A Nanobody Against a Vibrio Recombinase

The surface this nanobody covers lies near the start of the target chain, where a helix leads through a short loop into a strand. The target is a recombinase family protein from Vibrio parahaemolyticus, possibly just one domain of it.

Target sequence: MEALLRFIQPGDHINVHSIDRLARNLKDLRMLIDEVTAKKCSIQFHKENLLFTSEKNTFQDLMLNMLGAVAEFERTIINERRLEGI

Starting nanobody: DVQLVESGGGLVNPGGSLRLSCAASGRSISNYMVGWFRQAPGKEREFVVAITSAGITFDAVSLEGRFTISRDNAKNTVYLQINSLRPEDTAVYYCASVLEERITNLNALSNWDYWGQGTLVTVSS

The predicted pose of the binder on its target:
């Protein structure tokens, strides 16, 4: 996962078959997308038909915000289940 | 050592397509990063595309998705499909490889340990 961040350069386009090939949870996926676009790279998930670039657009911003919110919700549920198991 | 041999180059008309092959020998390339570079007359060798062992691919945004890399580990071979060929694509195309854990910059020629001899693609004008 973090290995590709080691060697991508500005202007590189990353092609992944599907999201599940690259990330196991939404927090890691969001962090990866943020790091890729911060390096002026783009990443495309072909199965989901999603493209994230360094250029601003409303759809990309919405998708990123939704990923962040779902990741936070997921963390909250995990913490509640841990408290129940004590 | 890894030995790479490119094939499939030739003369094509603008708008056409071509598939290049890179046959590896000496060692399995299943754990190698494999990439294609090209060198047009009077220009420096430049990065085109690369593929990881897991099938993640990289290309320059400026190539507009016209270049597709794939691998067939059973045949120890990597392919480059070039679509919508333009006269500007005329170049010698080189296959290159490096152990995936060793790469730090796809665009740096010195990062790539093994190189083929190249195959010439000419797009008529």
């Amino acid at each position: 996962m973090e290995a590709l961040l080691r060697f991508i350069q500005p202007g590189d386009h990353i092609n992944v078959h599907s999201i599940d090939r690259l990330a196991r949870n939404l927090k890691d996926l969001r962090m990866l997308i943020d790091e890729v676009t911060a390096k002026k790279c783009s990443i495309q998930f072909h199965k989901e038909n999603l493209l994230f670039t360094s250029e601003k657009n409303t759809f990309q911003d919405l998708m990123l915000n939704m990923l962040g919110a779902v990741a936070e919700f997921e963390r909250t549920i995990i913490n509640e289940r841990r408290l129940e198991g004590i | 050592d890894v030995q790479l041999v490119e094939s499939g180059g030739g003369l094509v008309n603008p708008g056409g397509s071509l598939r290049l092959s890179c046959a590896a020998s000496g060692r399995s390339i299943s754990n190698y990063m494999v990439g294609w570079f090209r060198q047009a007359p009077g220009k420096e060798r430049e990065f085109v595309v690369a593929i990881t062992s897991a099938g993640i691919t990289f290309d320059a945004v400026s190539l507009e998705g016209r270049f597709t890399i794939s691998r067939d580990n059973a045949k120890n071979t990597v392919y480059l499909q070039i679509n919508s060929l333009r006269p500007e694509d005329t170049a010698v195309y080189y296959c290159a490889s490096v152990l995936e854990e060793r790469i730090t910059n796809l665009n740096a020629l010195s990062n790539w340990d093994y190189w083929g001899q190249g195959t010439l693609v000419t797009v008529s004008s």

All structures and binding effects here are computed predictions, and none is an experimental finding. Numbering runs sequentially along each chain, without an antibody scheme.

The binder's CDR2 lies along the target's strand, H13 to V16. Its CDR3 meets the helix at R6 and F7 and the loop at Q9. Each trial mutates the best design so far, called the parent.

Trial 1 is F58→M/T104→F/N107→T. The binder's F58, in CDR2, rests against target L4, F7, I8 and I14. In CDR3, T104 grazes target R6, F7 and Q9, and N107 grazes Q9 and D12. Is this variant a stronger binder?

Prediction: No, it is weaker. No reliable pose emerges. Flexible methionine may fill the greasy patch less well than a flat ring, though the other mutations could share the blame.

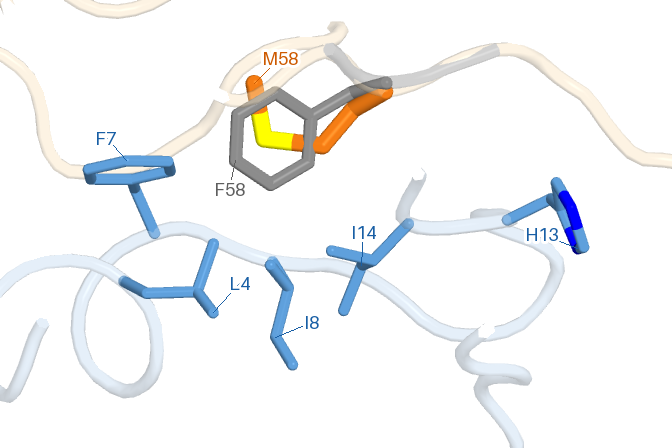
F58→M near target L4, F7, I8, H13 and I14, with the old side chain gray, the new one orange and target residues blue. Each close-up shows one of several predicted models, with close polar atoms joined by dashes; the text follows the consensus of the predictions, so the two can differ.

Trial 2, F58→S/L106→P, changes the same ring along with CDR3's L106, which leans on target F7. Is there any binding penalty?

Prediction: Yes, a large one. The binder cannot be placed with confidence. Both mutations take away hydrophobic bulk beside target F7, and proline also constrains the loop, so either could be responsible.

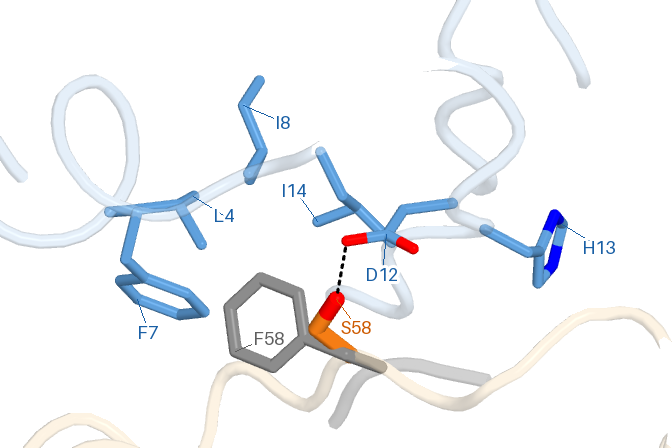
F58→S among target L4, F7, I8, D12, H13 and I14.

Trial 3, F58→L/E101→L, puts leucine on the hydrophobic patch and in place of a CDR3 glutamate that only brushes target R6. True or false: the variant no longer binds as well as the parent.

Prediction: True, it binds far less well. Its pose is uncertain. Greasiness alone may not suffice at position 58, but losing a negative charge near the target's arginine could also matter.

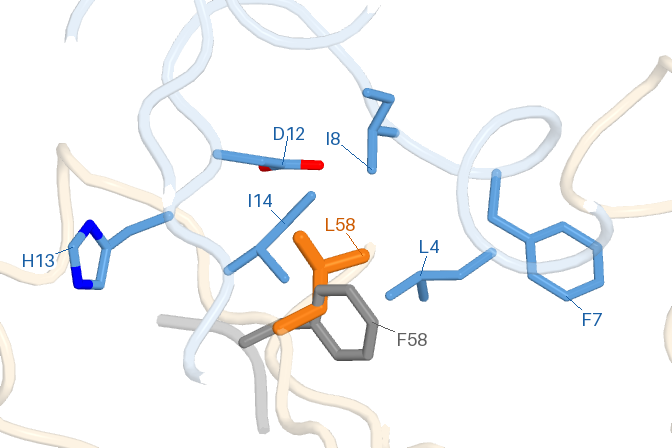
F58→L among target L4, F7, I8, D12, H13 and I14.

Trial 4 is T57→L/D59→L/L106→I. The binder's T57 and D59 pair backbone to backbone with target N15 and H13, respectively. Both also hydrogen-bond to N15, and D59 lies against H13, while L106 touches target F7. Would this count as affinity maturation?

Prediction: No, affinity erodes sharply. No dependable pose results. Leucine side chains cannot hydrogen-bond, which may cost the strand its polar partners, and isoleucine's branching may fit differently against F7.

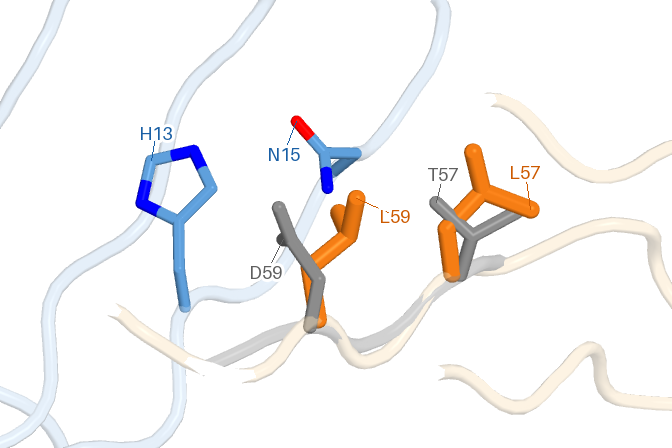
T57→L/D59→L beside target H13 and N15, with the variant overlaid on the earlier design's pose.

Trial 5 is E100→D/L106→W. In CDR3, E100 makes a hydrogen bond involving backbone with target R6, and L106 sits on target F7. Is binding diminished?

Prediction: Yes, greatly. The model finds no convincing placement. Tryptophan may be too bulky beside F7, or the shorter aspartate may unsettle the loop.

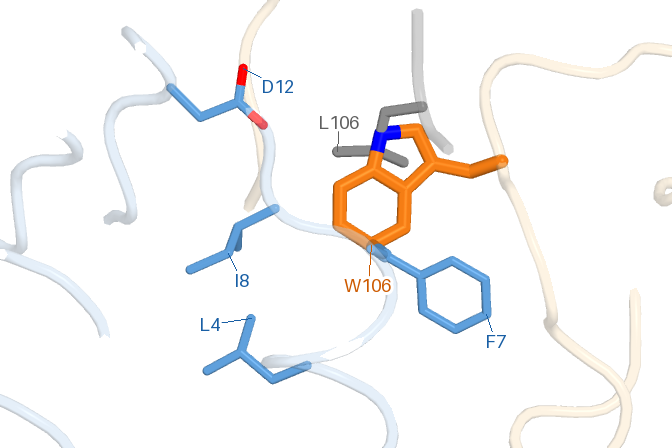
L106→W near target L4, F7, I8 and D12.

Trial 6 is I103→L alone. This CDR3 isoleucine presses on target F7 and has a backbone hydrogen bond with target R6. Is the variant a stronger binder?

Prediction: Yes, stronger. Leucine keeps both contacts. In addition, the binder's L106 gains a backbone-to-backbone bond with target F7, and N107 settles against target Q9. Moving the side chain's branch away from the backbone probably lets the loop seat more closely. This variant becomes the parent.

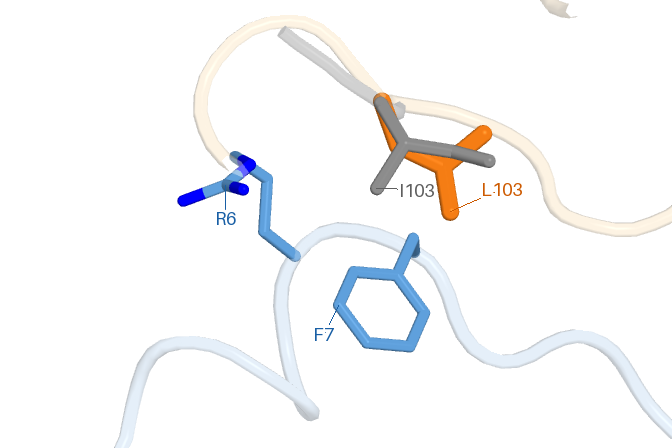
I103→L beside target R6 and F7.

Trial 7, T57→S, removes a methyl group from the threonine that bonds to target N15 through both backbone and side chain. Does it carry a binding penalty?

Prediction: None, and no bonus either. Serine keeps the backbone pairing and loses the other hydrogen bond, suggesting that this second bond contributes little. The parent stays.

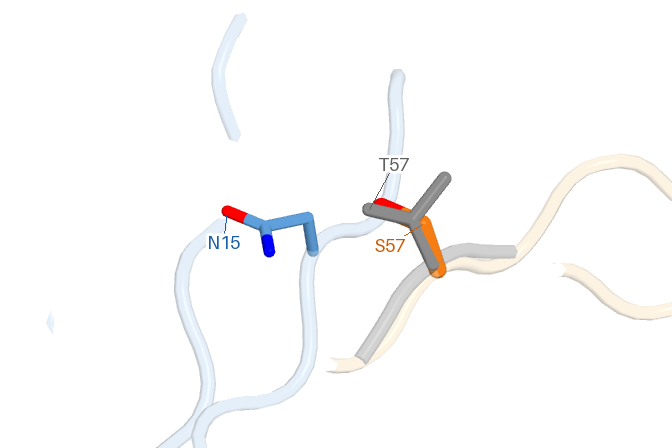
T57→S beside target N15.

Trial 8, E100→W, puts a large aromatic where glutamate has its backbone hydrogen bond with target R6. True or false: binding falls below the parent's.

Prediction: True, it binds less well. Tryptophan keeps that bond and even adds contact with target A3, so the contacts do not explain the loss. The acid may have suited the nearby arginine better.

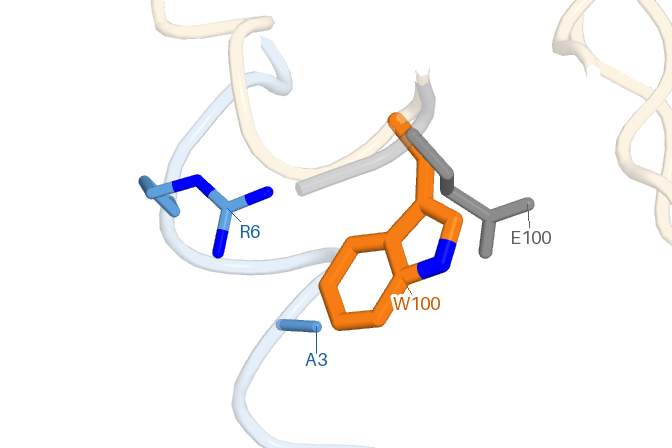
E100→W beside target A3 and R6.

Trial 9 is T52→P/I56→V, both in CDR2. T52 skims target F7, while I56 lightly touches target L4, I14, N15, V16 and L22. Does this mature affinity?

Prediction: No, it erodes affinity severely. The pose becomes unreliable. Proline may distort CDR2, or the smaller valine may leave a gap against the target's hydrophobic residues.

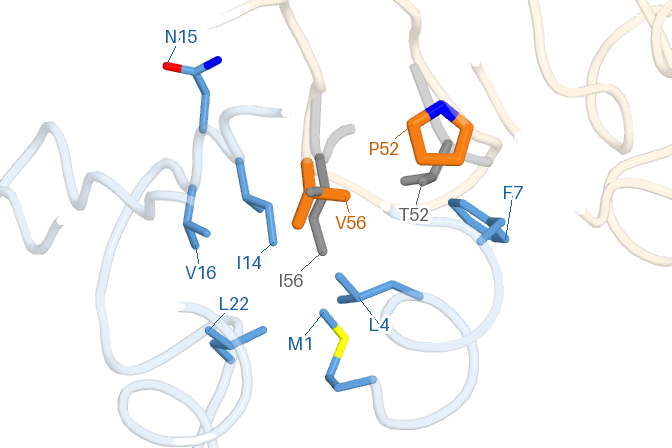
T52→P/I56→V near target M1, L4, F7, I14, N15, V16 and L22.

Trial 10 is G55→D/N107→E/A108→S. In CDR2, G55 is just within reach of target N15. In CDR3, N107 rests on target Q9, and A108 has no lasting contact. Is binding diminished?

Prediction: No, it is enhanced. D55 still only grazes N15, S108 stays clear, and E107 keeps the contact with Q9 while bringing a like charge close to target D12. These contacts offer no clear reason for the gain, and no single mutation can be credited. All three enter the parent.

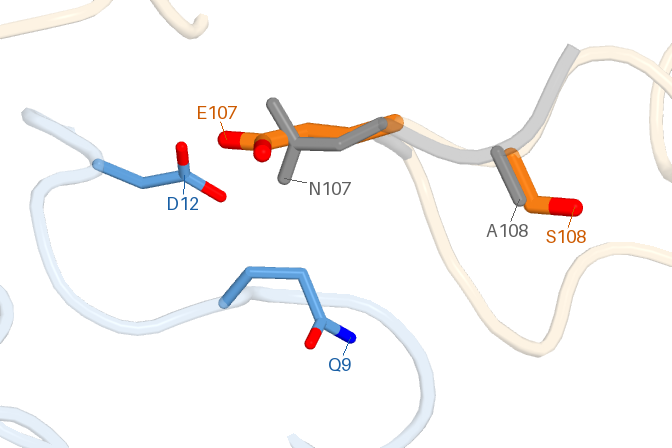
N107→E/A108→S with target Q9 and D12.

Trial 11 is T57→D/N105→Q. T57 bonds to target N15, and CDR3's N105 lies against target Q9, to which it now also hydrogen-bonds. Is this a stronger binder?

Prediction: No, a much weaker one. No trustworthy pose appears. Aspartate tends to be a poor strand former and may disturb the pairing, while the longer glutamine may overshoot Q9.

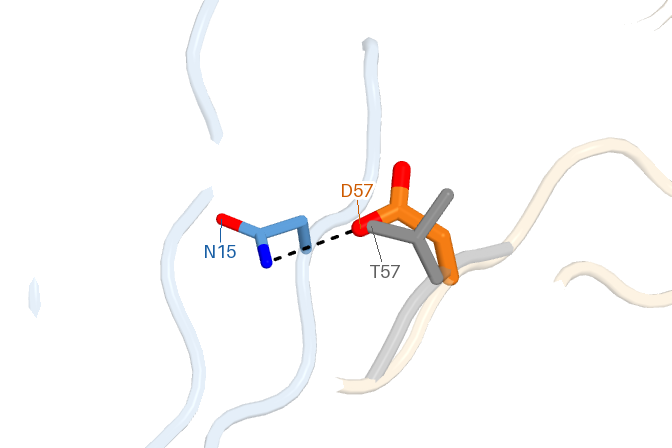
T57→D beside target N15.

Trial 12, R102→Q, removes a positive charge from a CDR3 position with no persistent target contact. Is there a binding penalty?

Prediction: None, but no gain either. Glutamine also stays off the target, which probably explains the indifference. The parent keeps its arginine.

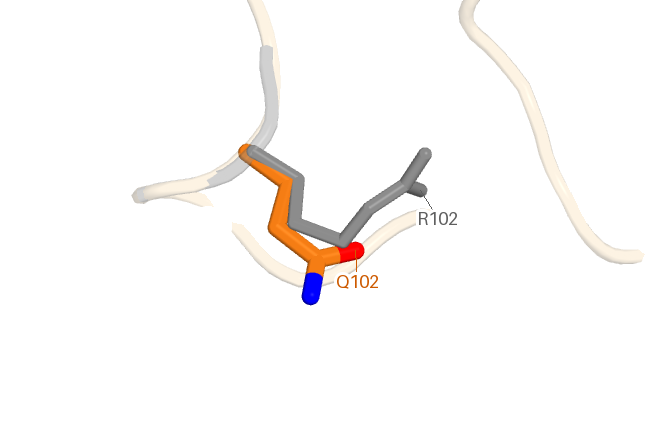
R102→Q, with no target residue near enough to draw.

Trial 13 is T52→N/T57→F. T52 makes only glancing contact with target F7, and T57 hydrogen-bonds to target N15. True or false: the variant binds less well than the parent.

Prediction: False, it binds better. N52 has no steady contact. F57 keeps the backbone pairing, makes another backbone hydrogen bond with N15 and lays its ring against that residue. The binder's E100 gains contact with target A3 and F7, while its framework V61 stops packing against target H13. The ring may add useful surface without disturbing the strand, but N52 could also help by reshaping CDR2. Both mutations join the parent.

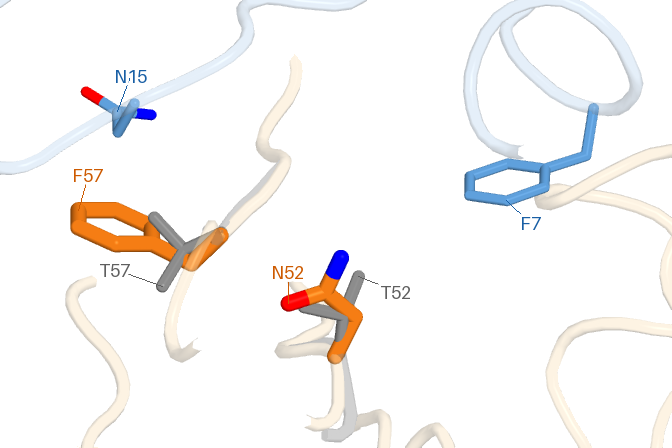
T52→N/T57→F with target F7 and N15.

Trial 14 is E100→V/N105→Y/L106→S. E100 touches target A3 and F7 and bonds to R6. N105 touches and bonds to target Q9, and L106 both leans on target F7 and pairs with its backbone. Is this an affinity-maturing change?

Prediction: No, affinity drops steeply. The binding position is left uncertain. Serine offers little hydrophobic surface to F7, tyrosine may crowd Q9, and valine lacks glutamate's reach and charge. Any of these could contribute.

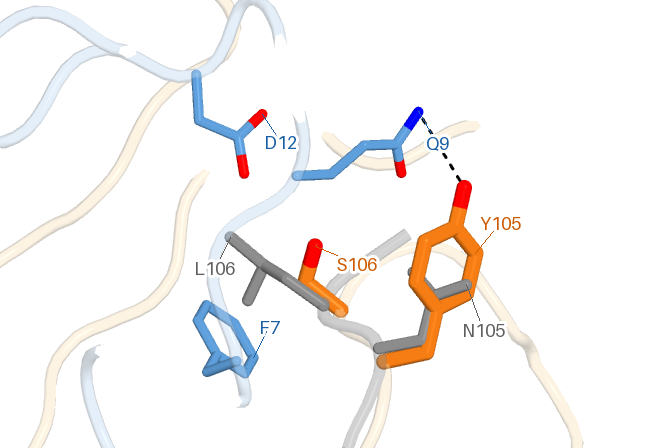
N105→Y/L106→S near target F7, Q9 and D12.

Trial 15 is I56→S/T104→M/L106→F. In this parent I56 sits against target V16, T104 skirts target R6, F7 and Q9, and L106 holds target F7. Is binding diminished here?

Prediction: Yes, heavily. There is no credible pose. Serine presumably gives up the hydrophobic contact with V16, and the two larger side chains may crowd CDR3 against the helix.

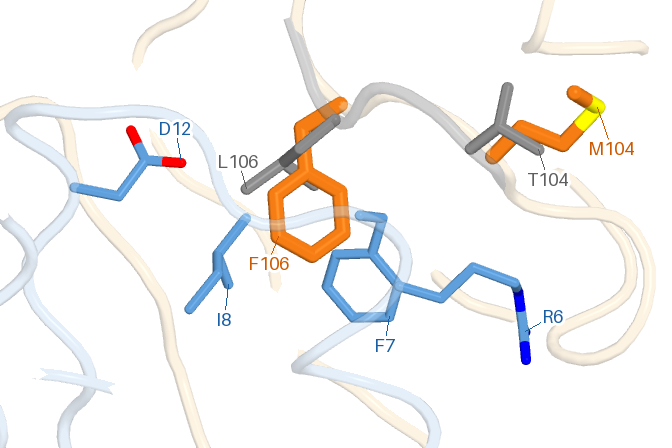
T104→M/L106→F near target R6, F7, I8 and D12, with the variant overlaid on the earlier design's pose.

Trial 16 is I56→S/D59→F/N105→R. I56 contacts target V16, D59 engages target H13 and N15, and N105 bonds to target Q9. Does this make a stronger binder?

Prediction: No, a far weaker one. Again the model settles on no firm pose. A greasy contact turns polar and two compact hydrogen-bonding residues turn bulky, so several mismatches may add up.

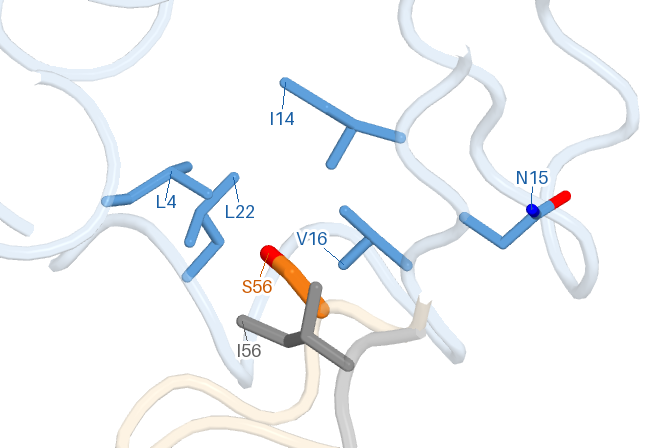
I56→S near target L4, I14, N15, V16 and L22.

Trial 17 is F58→W/D59→Q. F58 nestles among target L4, F7, I8 and I14, while D59 pairs with target H13 and bonds to N15. Is there any binding penalty?

Prediction: Yes, a heavy one. The pose cannot be trusted. Tryptophan may overfill the patch, and the longer, neutral glutamine may miss the geometry that aspartate provides.

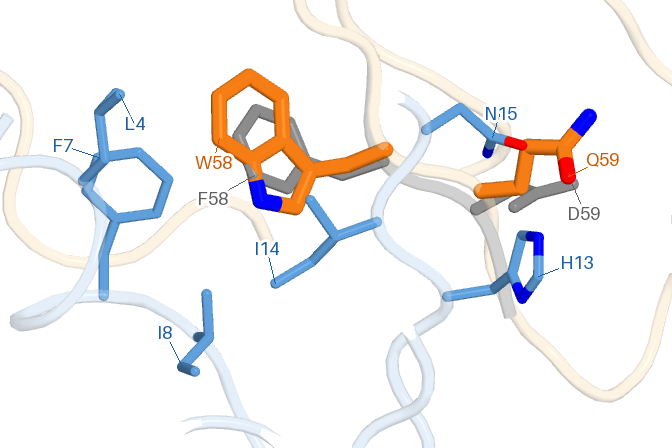
F58→W/D59→Q among target L4, F7, I8, H13, I14 and N15.

The best design overall comes from trial 13 and carries T52→N/G55→D/T57→F/I103→L/N107→E/A108→S. It is predicted to bind far better than the starting nanobody, with a confidently modelled interface.

Final sequence: DVQLVESGGGLVNPGGSLRLSCAASGRSISNYMVGWFRQAPGKEREFVVAINSADIFFDAVSLEGRFTISRDNAKNTVYLQINSLRPEDTAVYYCASVLEERLTNLESLSNWDYWGQGTLVTVSS

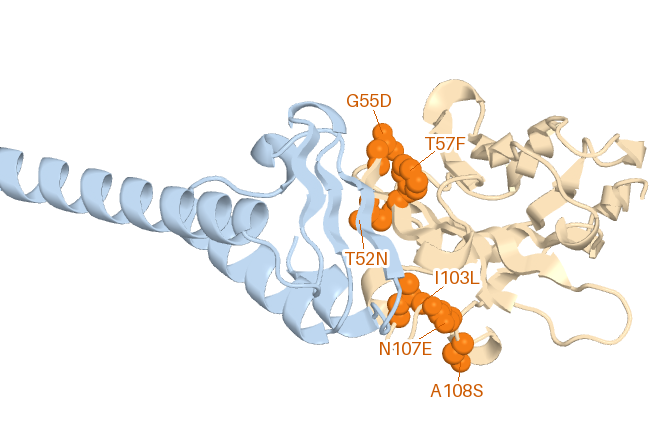
The final complex, with the target pale blue, the binder pale orange and side chains that differ from the start as orange spheres.

So what does this target want? The predictions favor hydrophobic cover for its F7, supplied by the binder's M33 in CDR1, F58, L103 and L106. Leucine beats isoleucine at 103, the only gain traced to a single mutation. Every variant replacing F58 or L106 fares worse, although each carries other mutations too.

Along the target's strand and adjoining loop, the predictions favor backbone pairing from binder positions 57, 59 and 61 to N15, H13 and G11. Position 57 tolerates serine and, together with N52, favors phenylalanine. Position 59 does best as aspartate, and 56 as isoleucine against target V16. In CDR3, the favored residues are glutamate at 100 beside target R6 and asparagine at 105 for hydrogen bonding to target Q9.

The modelled results argue against tryptophan at 100 and, less directly, against proline in these loops or resizing the side chains at 56, 58, 59, 105 and 106. Peripheral positions such as 55, 102, 107 and 108 appear more accommodating, and polar side chains suit them.